# Changes to a minibinder against a phycobilisome protein

## The starting design

The starting design is a 72-residue minibinder with a long opening loop and two helices. It sits against a largely helical phycobilisome protein, possibly a single domain of it, from unclassified Acaryochloridaceae. All structures and binding effects here come from computation, not measurement.

Target: MYTEFEATLRAAEDHYLQPQEKEFFLQQLAALDLGLATYEKLQEQEEEIFQGIANCLQEVIPLDQTQALEQALLRWMSVLRYAAMAMLLNSSVYLERQLLAWLANTAQIDPSQSWDQQVSDGLLRALSKLLTQEQQSLLHPFCSRLKPD

Starting design: NSDEDSPGGKKRRNRKLGGIDFDEMYLKMKPLIKRAHELVDELFKVDKKDRKKAKEVIKKIFEVLEKMKKVN

Computed backbone of the complex, before any changes:
Amino acid sequence: MYTEFEATLRAAEDHYLQPQEKEFFLQQLAALDLGLATYEKLQEQEEEIFQGIANCLQEVIPLDQTQALEQALLRWMSVLRYAAMAMLLNSSVYLERQLLAWLANTAQIDPSQSWDQQVSDGLLRALSKLLTQEQQSLLHPFCSRLKPD
Amino acid sequence: NSDEDSPGGKKRRNRKLGGIDFDEMYLKMKPLIKRAHELVDELFKVDKKDRKKAKEVIKKIFEVLEKMKKVN
């Protein structure tokens, strides 16, 4: 996104601005607007999303696993925030560095590791319901990095 | 540890791993995106023959893009 925006700006220094260049700039601005709106939506809905996941899973987990579930929820809240930030910055390198370090640190937690799959599944279902197809396309490159493997 | 917030007190203190500040990122990016809109509108209004003004506006747009890349 930024690379193509910058390349078009450099070309525009050397000639009169062409109609297709104007349309490209407007498309880039619209993409920025959509990214910001998507980020704001995630910001507004984060608590409701994870409370909903917690409510569903608490009905089926053993009572002595409640703390393990809470830790998984907190981990995946952090993952959502990293993915949303990476989307807004358009930087998959940022996500990979922060997320991979975070996941490596949590992989040694046996009980919460089993609940991570259920929480991540619930998160992805909530996102597919919450976001428009266009918003999902914007977040999708960073969502595929959220899954192990 | 994840329960450092008191009941009825302030929201979480935005812990570094589980408390990335959604608000801070949004607050920094929103005005930059608005500024990009203003500058592109300005660029569209520059007289085709006024290459000096066009280059000045383009430079300002580059500066906004660089600031967006550095928002953490």

Binder Ile20, Phe22, Met25 and Met29 cover a patch that includes target Tyr39, Arg81, Tyr82, Met85, Leu88 and Leu89. Along the first helix, binder Tyr26, Ile33, His37, Val40 and Phe44 follow a leucine-rich strip running from target Leu36 to Leu17. Binder Arg51, on the second helix, hydrogen-bonds to the target's backbone, and the rest of that helix lies along target Tyr2 to Glu13.

Each mutant is built on the best design so far and compared with it, and its changes are kept only where stated.

## His37Phe and Val40Ile

With His37Phe and Val40Ile, predicted binding is much weaker. Both original residues rest on target Leu29, and the histidine also hydrogen-bonds to target Asp33. Phenylalanine cannot make that bond, and isoleucine adds bulk. Either could matter, but the mutant has no reliable modelled placement to show which.

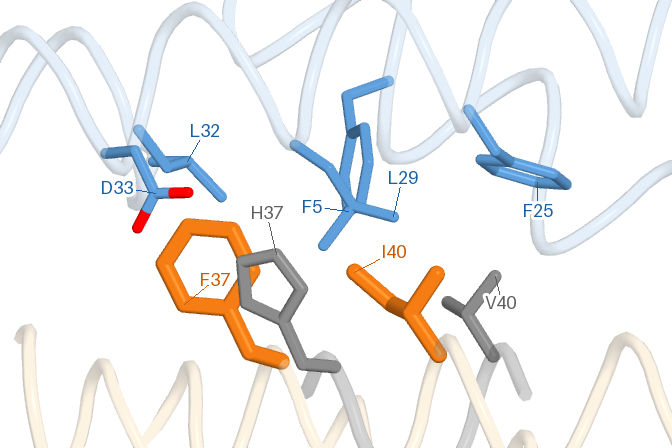
His37Phe and Val40Ile, with old side chains in gray, new ones in orange, and target Phe25, Leu29, Leu32 and Asp33 in blue. Dashes in these pictures mark polar contacts in a single prediction; the text follows the consensus of the predictions, so the two can differ.

## Ala36Pro

Ala36Pro makes predicted binding far weaker. Both residues only graze target Leu29, and binder Tyr26 even gains a contact with target Gln43, so the contacts do not explain the loss. Proline lacks a backbone amide hydrogen and probably disturbs the first helix.

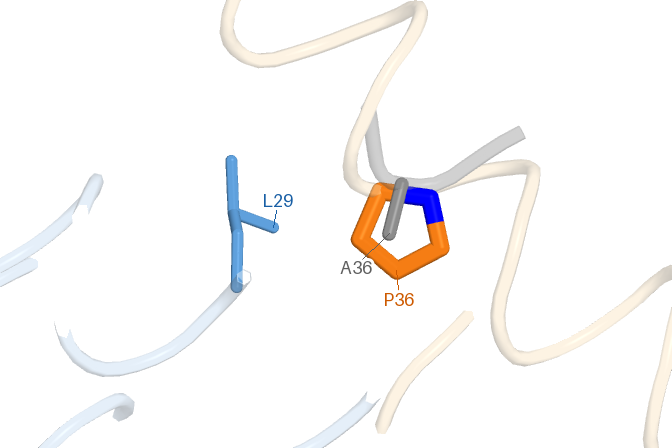
Ala36Pro beside target Leu29.

## Lys55Tyr and Asn72Tyr

The mutant carrying Lys55Tyr and Asn72Tyr has much weaker predicted binding. The original lysine brushes target Glu13, and the asparagine brushes target Met85. Large rings may be hard to fit at these margins, but the mutant cannot be placed with confidence, and neither change can be singled out.

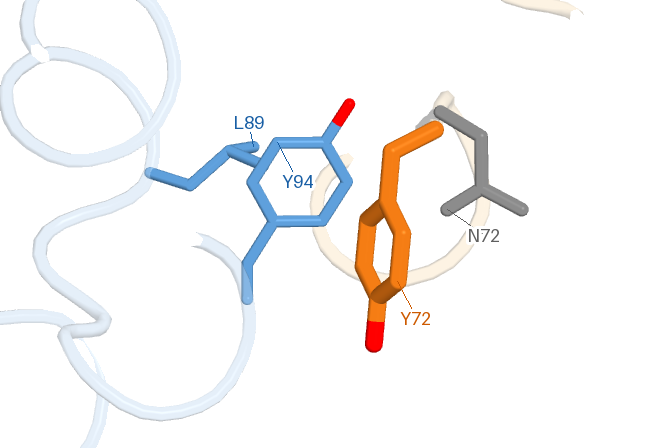
Asn72Tyr with target Leu89 and Tyr94.

## Met68Ala

Predicted binding is far weaker after Met68Ala. The methionine reaches from the second helix to target Tyr2 and Leu32. The mutant's position on the target is uncertain, but alanine is presumably too short to fill the nonpolar space between them.

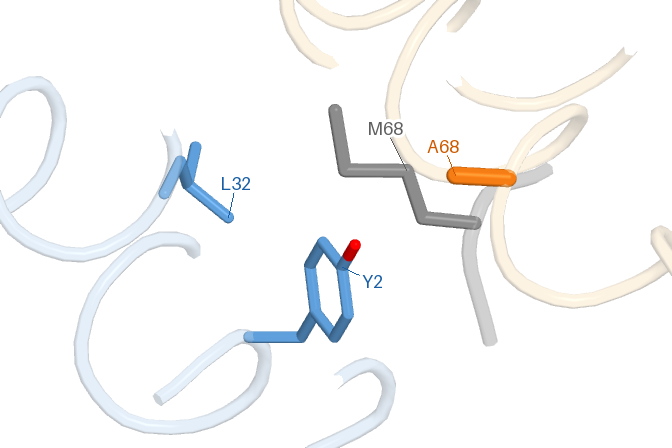
Met68Ala with target Tyr2 and Leu32.

## Leu43Phe

Leu43Phe gives much weaker predicted binding. Leucine touches target Leu17, while phenylalanine also reaches target Ala12 and Phe25. However, neighbouring binder Phe44 loses its own contact with target Leu17. The added ring may crowd an already well-filled patch.

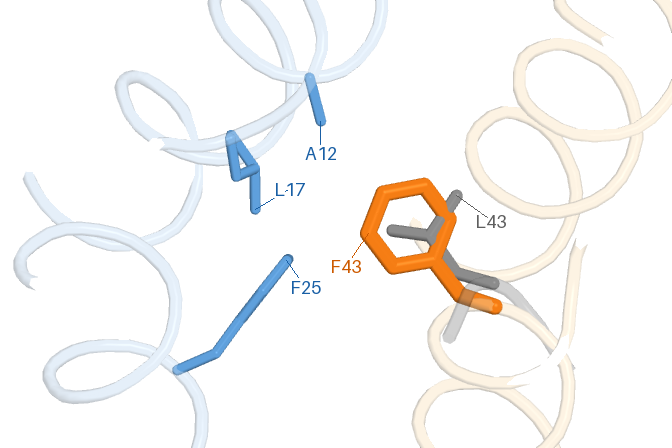
Leu43Phe among target Ala12, Leu17 and Phe25.

## Asn14Arg and Asp41Glu

Together, Asn14Arg and Asp41Glu make predicted binding stronger, and this mutant becomes the best design so far. Binder Asn14 only grazes target Arg81, its arginine replacement has no lasting partner, and neither acid at position 41 holds a target contact. The contacts leave the gain unexplained. Glutamate generally suits a helix better than aspartate, but this pair does not isolate that effect.

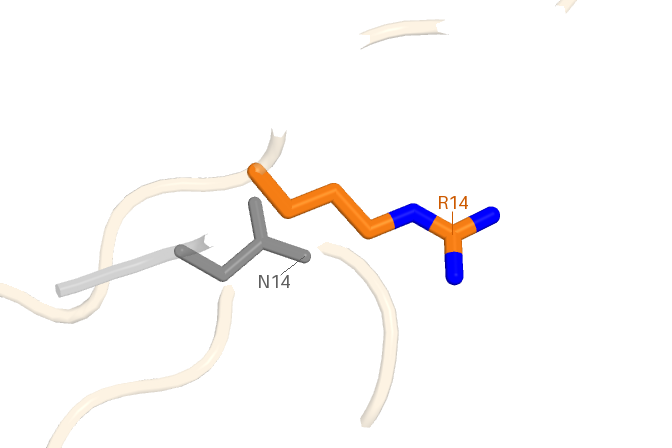
Asn14Arg, with the old binder laid onto the new pose and no target residue near enough to draw.

## Tyr26Trp and Glu66Arg

Predicted binding becomes much weaker with Tyr26Trp and Glu66Arg. Tryptophan keeps the tyrosine's contacts with target Tyr39 and Glu40 and hydrogen-bonds to the latter, but leaves target Leu36. Arginine removes a like-charge pairing with target Glu6 without finding a stable partner. A poorer ring fit may outweigh any electrostatic relief, though either change could be responsible.

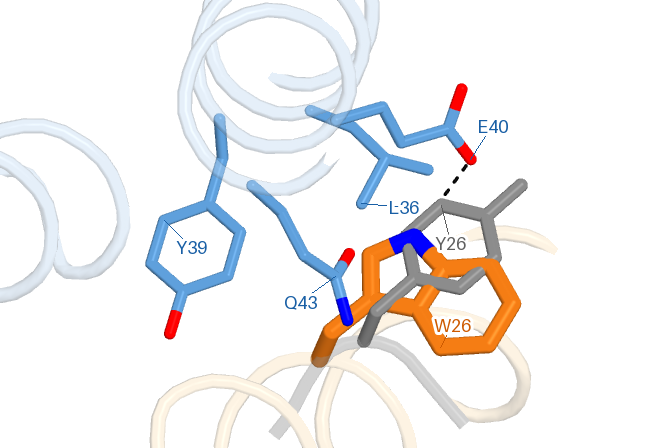
Tyr26Trp with target Leu36, Tyr39, Glu40 and Gln43.

## Phe62Tyr

Phe62Tyr leads to weaker predicted binding. Phenylalanine lies against target Glu6, Leu9 and Arg10. Tyrosine adds hydrogen bonds to the backbone of target Glu6 and Arg10, but loses the packing against Arg10. The new bonds may not repay the cost of taking a hydroxyl out of water.

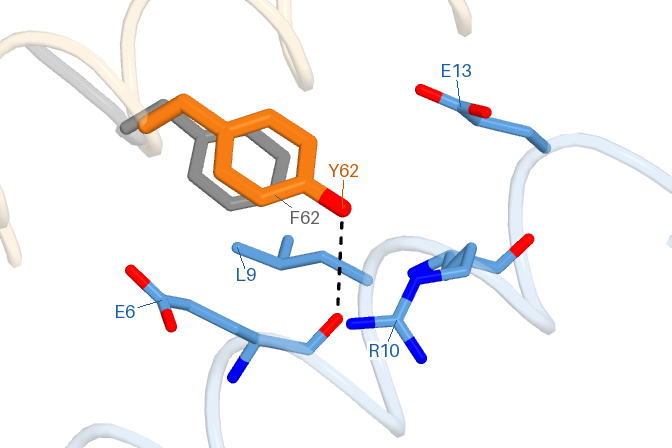
Phe62Tyr beside target Glu6, Leu9, Arg10 and Glu13.

## Ala36Trp

For Ala36Trp, predicted binding is far weaker. Alanine hardly reaches target Leu29, whereas tryptophan presses against target Tyr2, Phe5 and Leu32. The large ring may wedge into a space where the two proteins already fit closely. Taken with the proline mutant, this suggests a need for a small, helix-friendly residue.

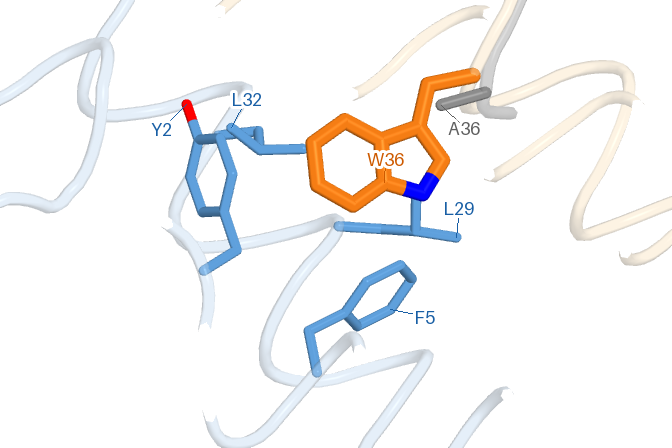
Ala36Trp among target Tyr2, Phe5, Leu29 and Leu32.

## Asn72Gln

Asn72Gln yields stronger predicted binding and joins Asn14Arg and Asp41Glu in the best design so far. The terminal asparagine rests on target Met85, while glutamine lies against target Leu89 and hydrogen-bonds to target Ser91. Its extra methylene plausibly supplies the reach.

Other contacts shift too and may contribute. Binder Leu17 moves from target Met77 to Tyr82, binder Phe22 gains target Tyr82 and Met85, and binder Arg15 and Ile20 give up backbone hydrogen bonds to target Arg81.

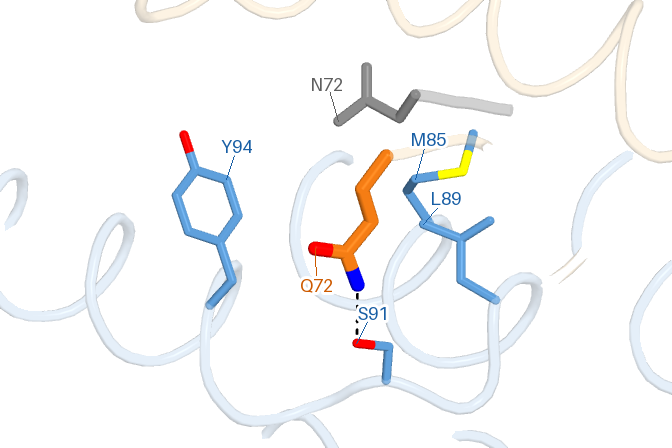
Asn72Gln with target Met85, Leu89, Ser91 and Tyr94.

## Arg51Lys and Lys69Ile

Combining Arg51Lys with Lys69Ile leaves predicted binding much weaker. The arginine hydrogen-bonds to the backbone of target Ala12, Glu13 and His15, whereas lysine merely leans on target Tyr16. Equal charge apparently cannot replace arginine's broad, multi-donor tip. At binder position 69, isoleucine keeps target Tyr2 but loses the salt bridge to target Glu6. Either polar loss could account for the result.

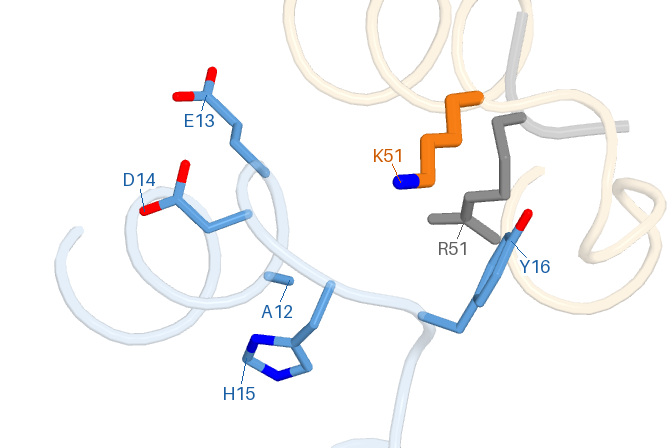
Arg51Lys beside the target stretch from Ala12 to Tyr16.

## Met25Ser

With Met25Ser, predicted binding is weaker. Methionine spans target Met85 and Leu89, while serine reaches only Met85. A short polar side chain probably covers this greasy patch poorly, and new contacts from binder Ile61 and Met68 do not appear to compensate.

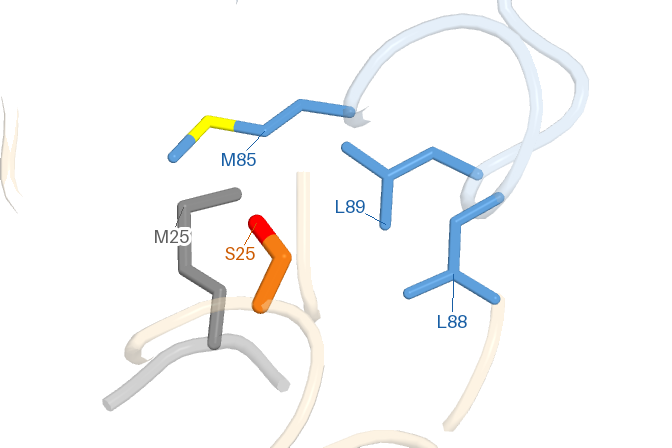
Met25Ser with target Met85, Leu88 and Leu89.

## Arg14Asn

Reverting position 14 through Arg14Asn leaves predicted binding about the same, and the best design so far keeps its arginine. That residue sits near the like-charged target Arg81, while asparagine has no settled contact. Any relief from repulsion may be offset elsewhere, as binder Met25 loses target Leu89 and binder Gln72 loses its bond to target Ser91. The arginine seems dispensable in this background.

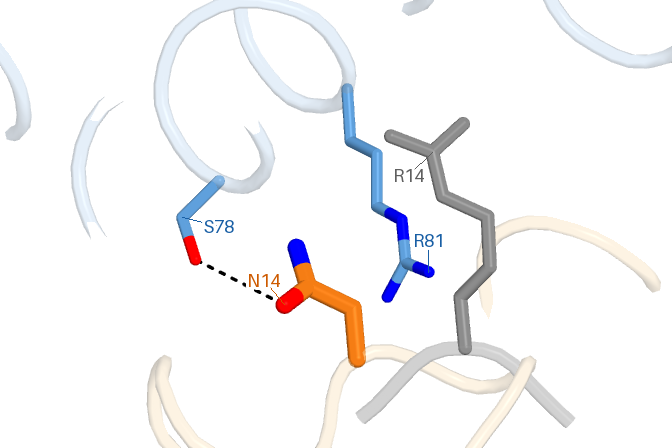
Arg14Asn near target Ser78 and Arg81, with the old binder laid onto the new pose.

## Lys55Glu and Met68Gln

Lys55Glu and Met68Gln together give far weaker predicted binding. No dependable complex emerges, so only the old contacts offer clues. Glutamate would put a negative charge near target Glu13, and glutamine a polar amide where methionine meets target Tyr2. Met68Ala already suggests that position 68 is sensitive, but both changes remain suspects.

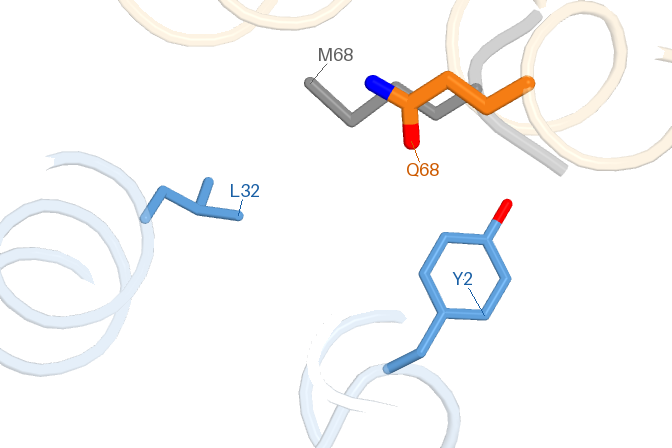
Met68Gln with target Tyr2 and Leu32.

## Met25Phe and Val46Leu

Predicted binding is much weaker for Met25Phe with Val46Leu. Phenylalanine retains target Met85 and Leu89 and adds target Tyr39 and Leu88, while either residue at binder position 46 only skims target Tyr16. Meanwhile, binder Leu17 and Phe22 lose the contacts they gained with Asn72Gln. The rigid ring may displace its neighbours, although its effect is not isolated.

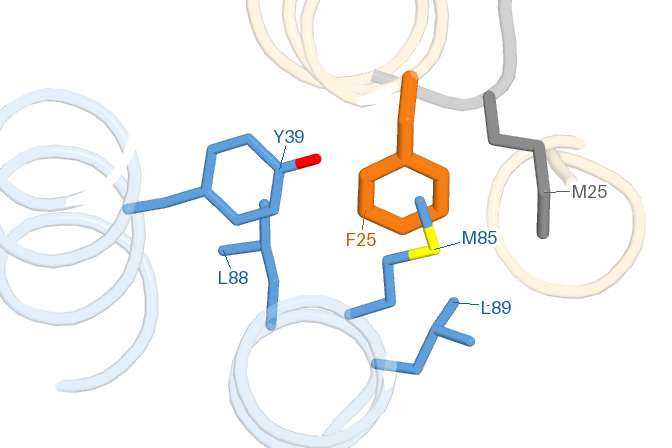
Met25Phe among target Tyr39, Met85, Leu88 and Leu89.

## Leu43Val and Arg51His

The pair Leu43Val and Arg51His makes predicted binding far weaker. Valine scarcely reaches target Leu17, on which leucine rests. Histidine lies against target His15 and Tyr16 but makes none of the arginine's backbone hydrogen bonds. Both replacements may be too short, and their effects cannot be separated.

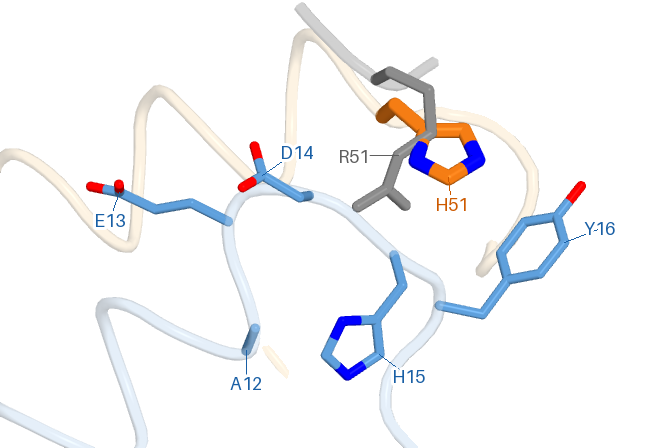
Arg51His beside target Ala12, Glu13, His15 and Tyr16.

## Arg14Asn and Ile33Leu

When Arg14Asn accompanies Ile33Leu, predicted binding is much weaker. Since Arg14Asn alone makes little difference, Ile33Leu is the likely cause. Leucine keeps target Leu32 and Leu36 and adds target Leu88. Yet binder His37, Leu65 and Val71 lose their packing against target Asp33, Tyr2 and Leu89, respectively. Moving a side-chain branch may be enough to alter how both helices sit.

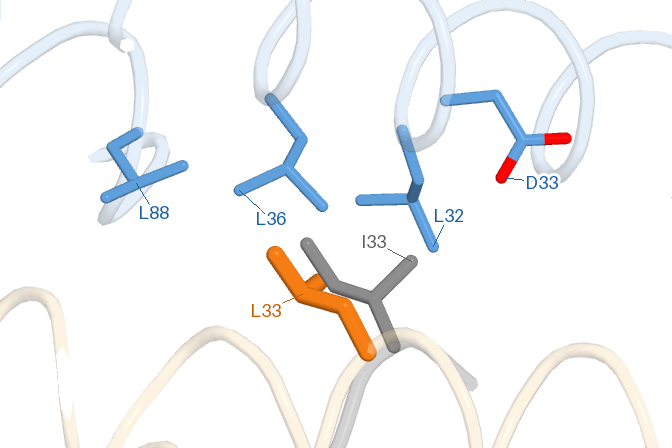
Ile33Leu with target Leu32, Asp33, Leu36 and Leu88.

## Phe44Asp

Phe44Asp results in far weaker predicted binding. The ring nestles among target Leu17, Lys22, Phe25 and Leu26, whereas aspartate only brushes Lys22. Binder Lys48 also loses target Tyr16, and binder Arg51 loses its bonds to target Ala12 and Glu13. A small charged group probably leaves this mostly nonpolar site unfilled and loosens the adjoining contacts.

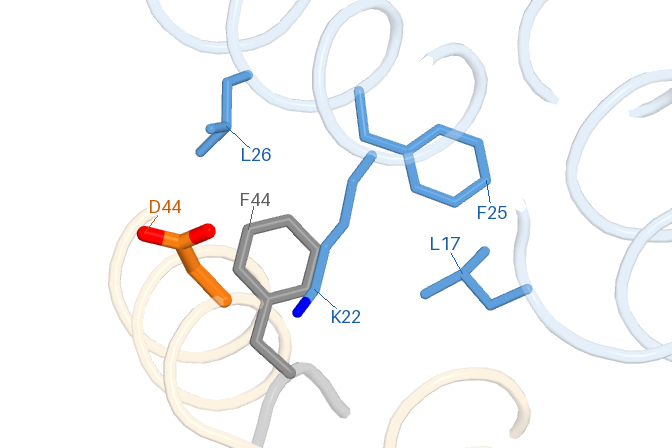
Phe44Asp among target Leu17, Lys22, Phe25 and Leu26.

## The final design

The best design overall carries Asn14Arg, Asp41Glu and Asn72Gln. Its predicted binding is stronger than that of the starting design, and its interface is modelled with confidence.

Final design: NSDEDSPGGKKRRRRKLGGIDFDEMYLKMKPLIKRAHELVEELFKVDKKDRKKAKEVIKKIFEVLEKMKKVQ

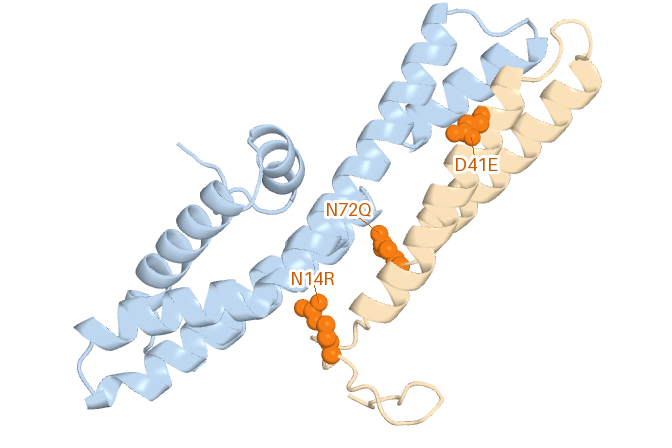
The whole final complex, with the target in pale blue, the binder in pale orange and the side chains that differ from the start as orange spheres.

## What this target wants from a binder

The predictions favor a closely fitted nonpolar face. On the binder's first helix, that means a flexible methionine at 25, isoleucine at 33, a small alanine at 36, leucine at 43 and an aromatic ring at 44. On the second, they favor phenylalanine at 62 over target Leu9 and a long nonpolar side chain at 68 against target Tyr2.

The favored designs also keep polar links from binder Tyr26 to target Glu40, binder His37 to target Asp33, binder Arg51 to the target backbone, and binder Lys69 to target Glu6. These positions change only in pairs, so their individual worth is less certain. Predicted gains come at the margins, from glutamine at binder position 72 and from the paired changes at 14 and 41.

The predictions argue against proline within the first helix, against shrinking the nonpolar anchors or making them polar, and against large rings at binder positions 36 and 43. A bigger side chain can touch more of this target and still give weaker predicted binding, so the changes to prefer are those that leave the helical core seated as it is.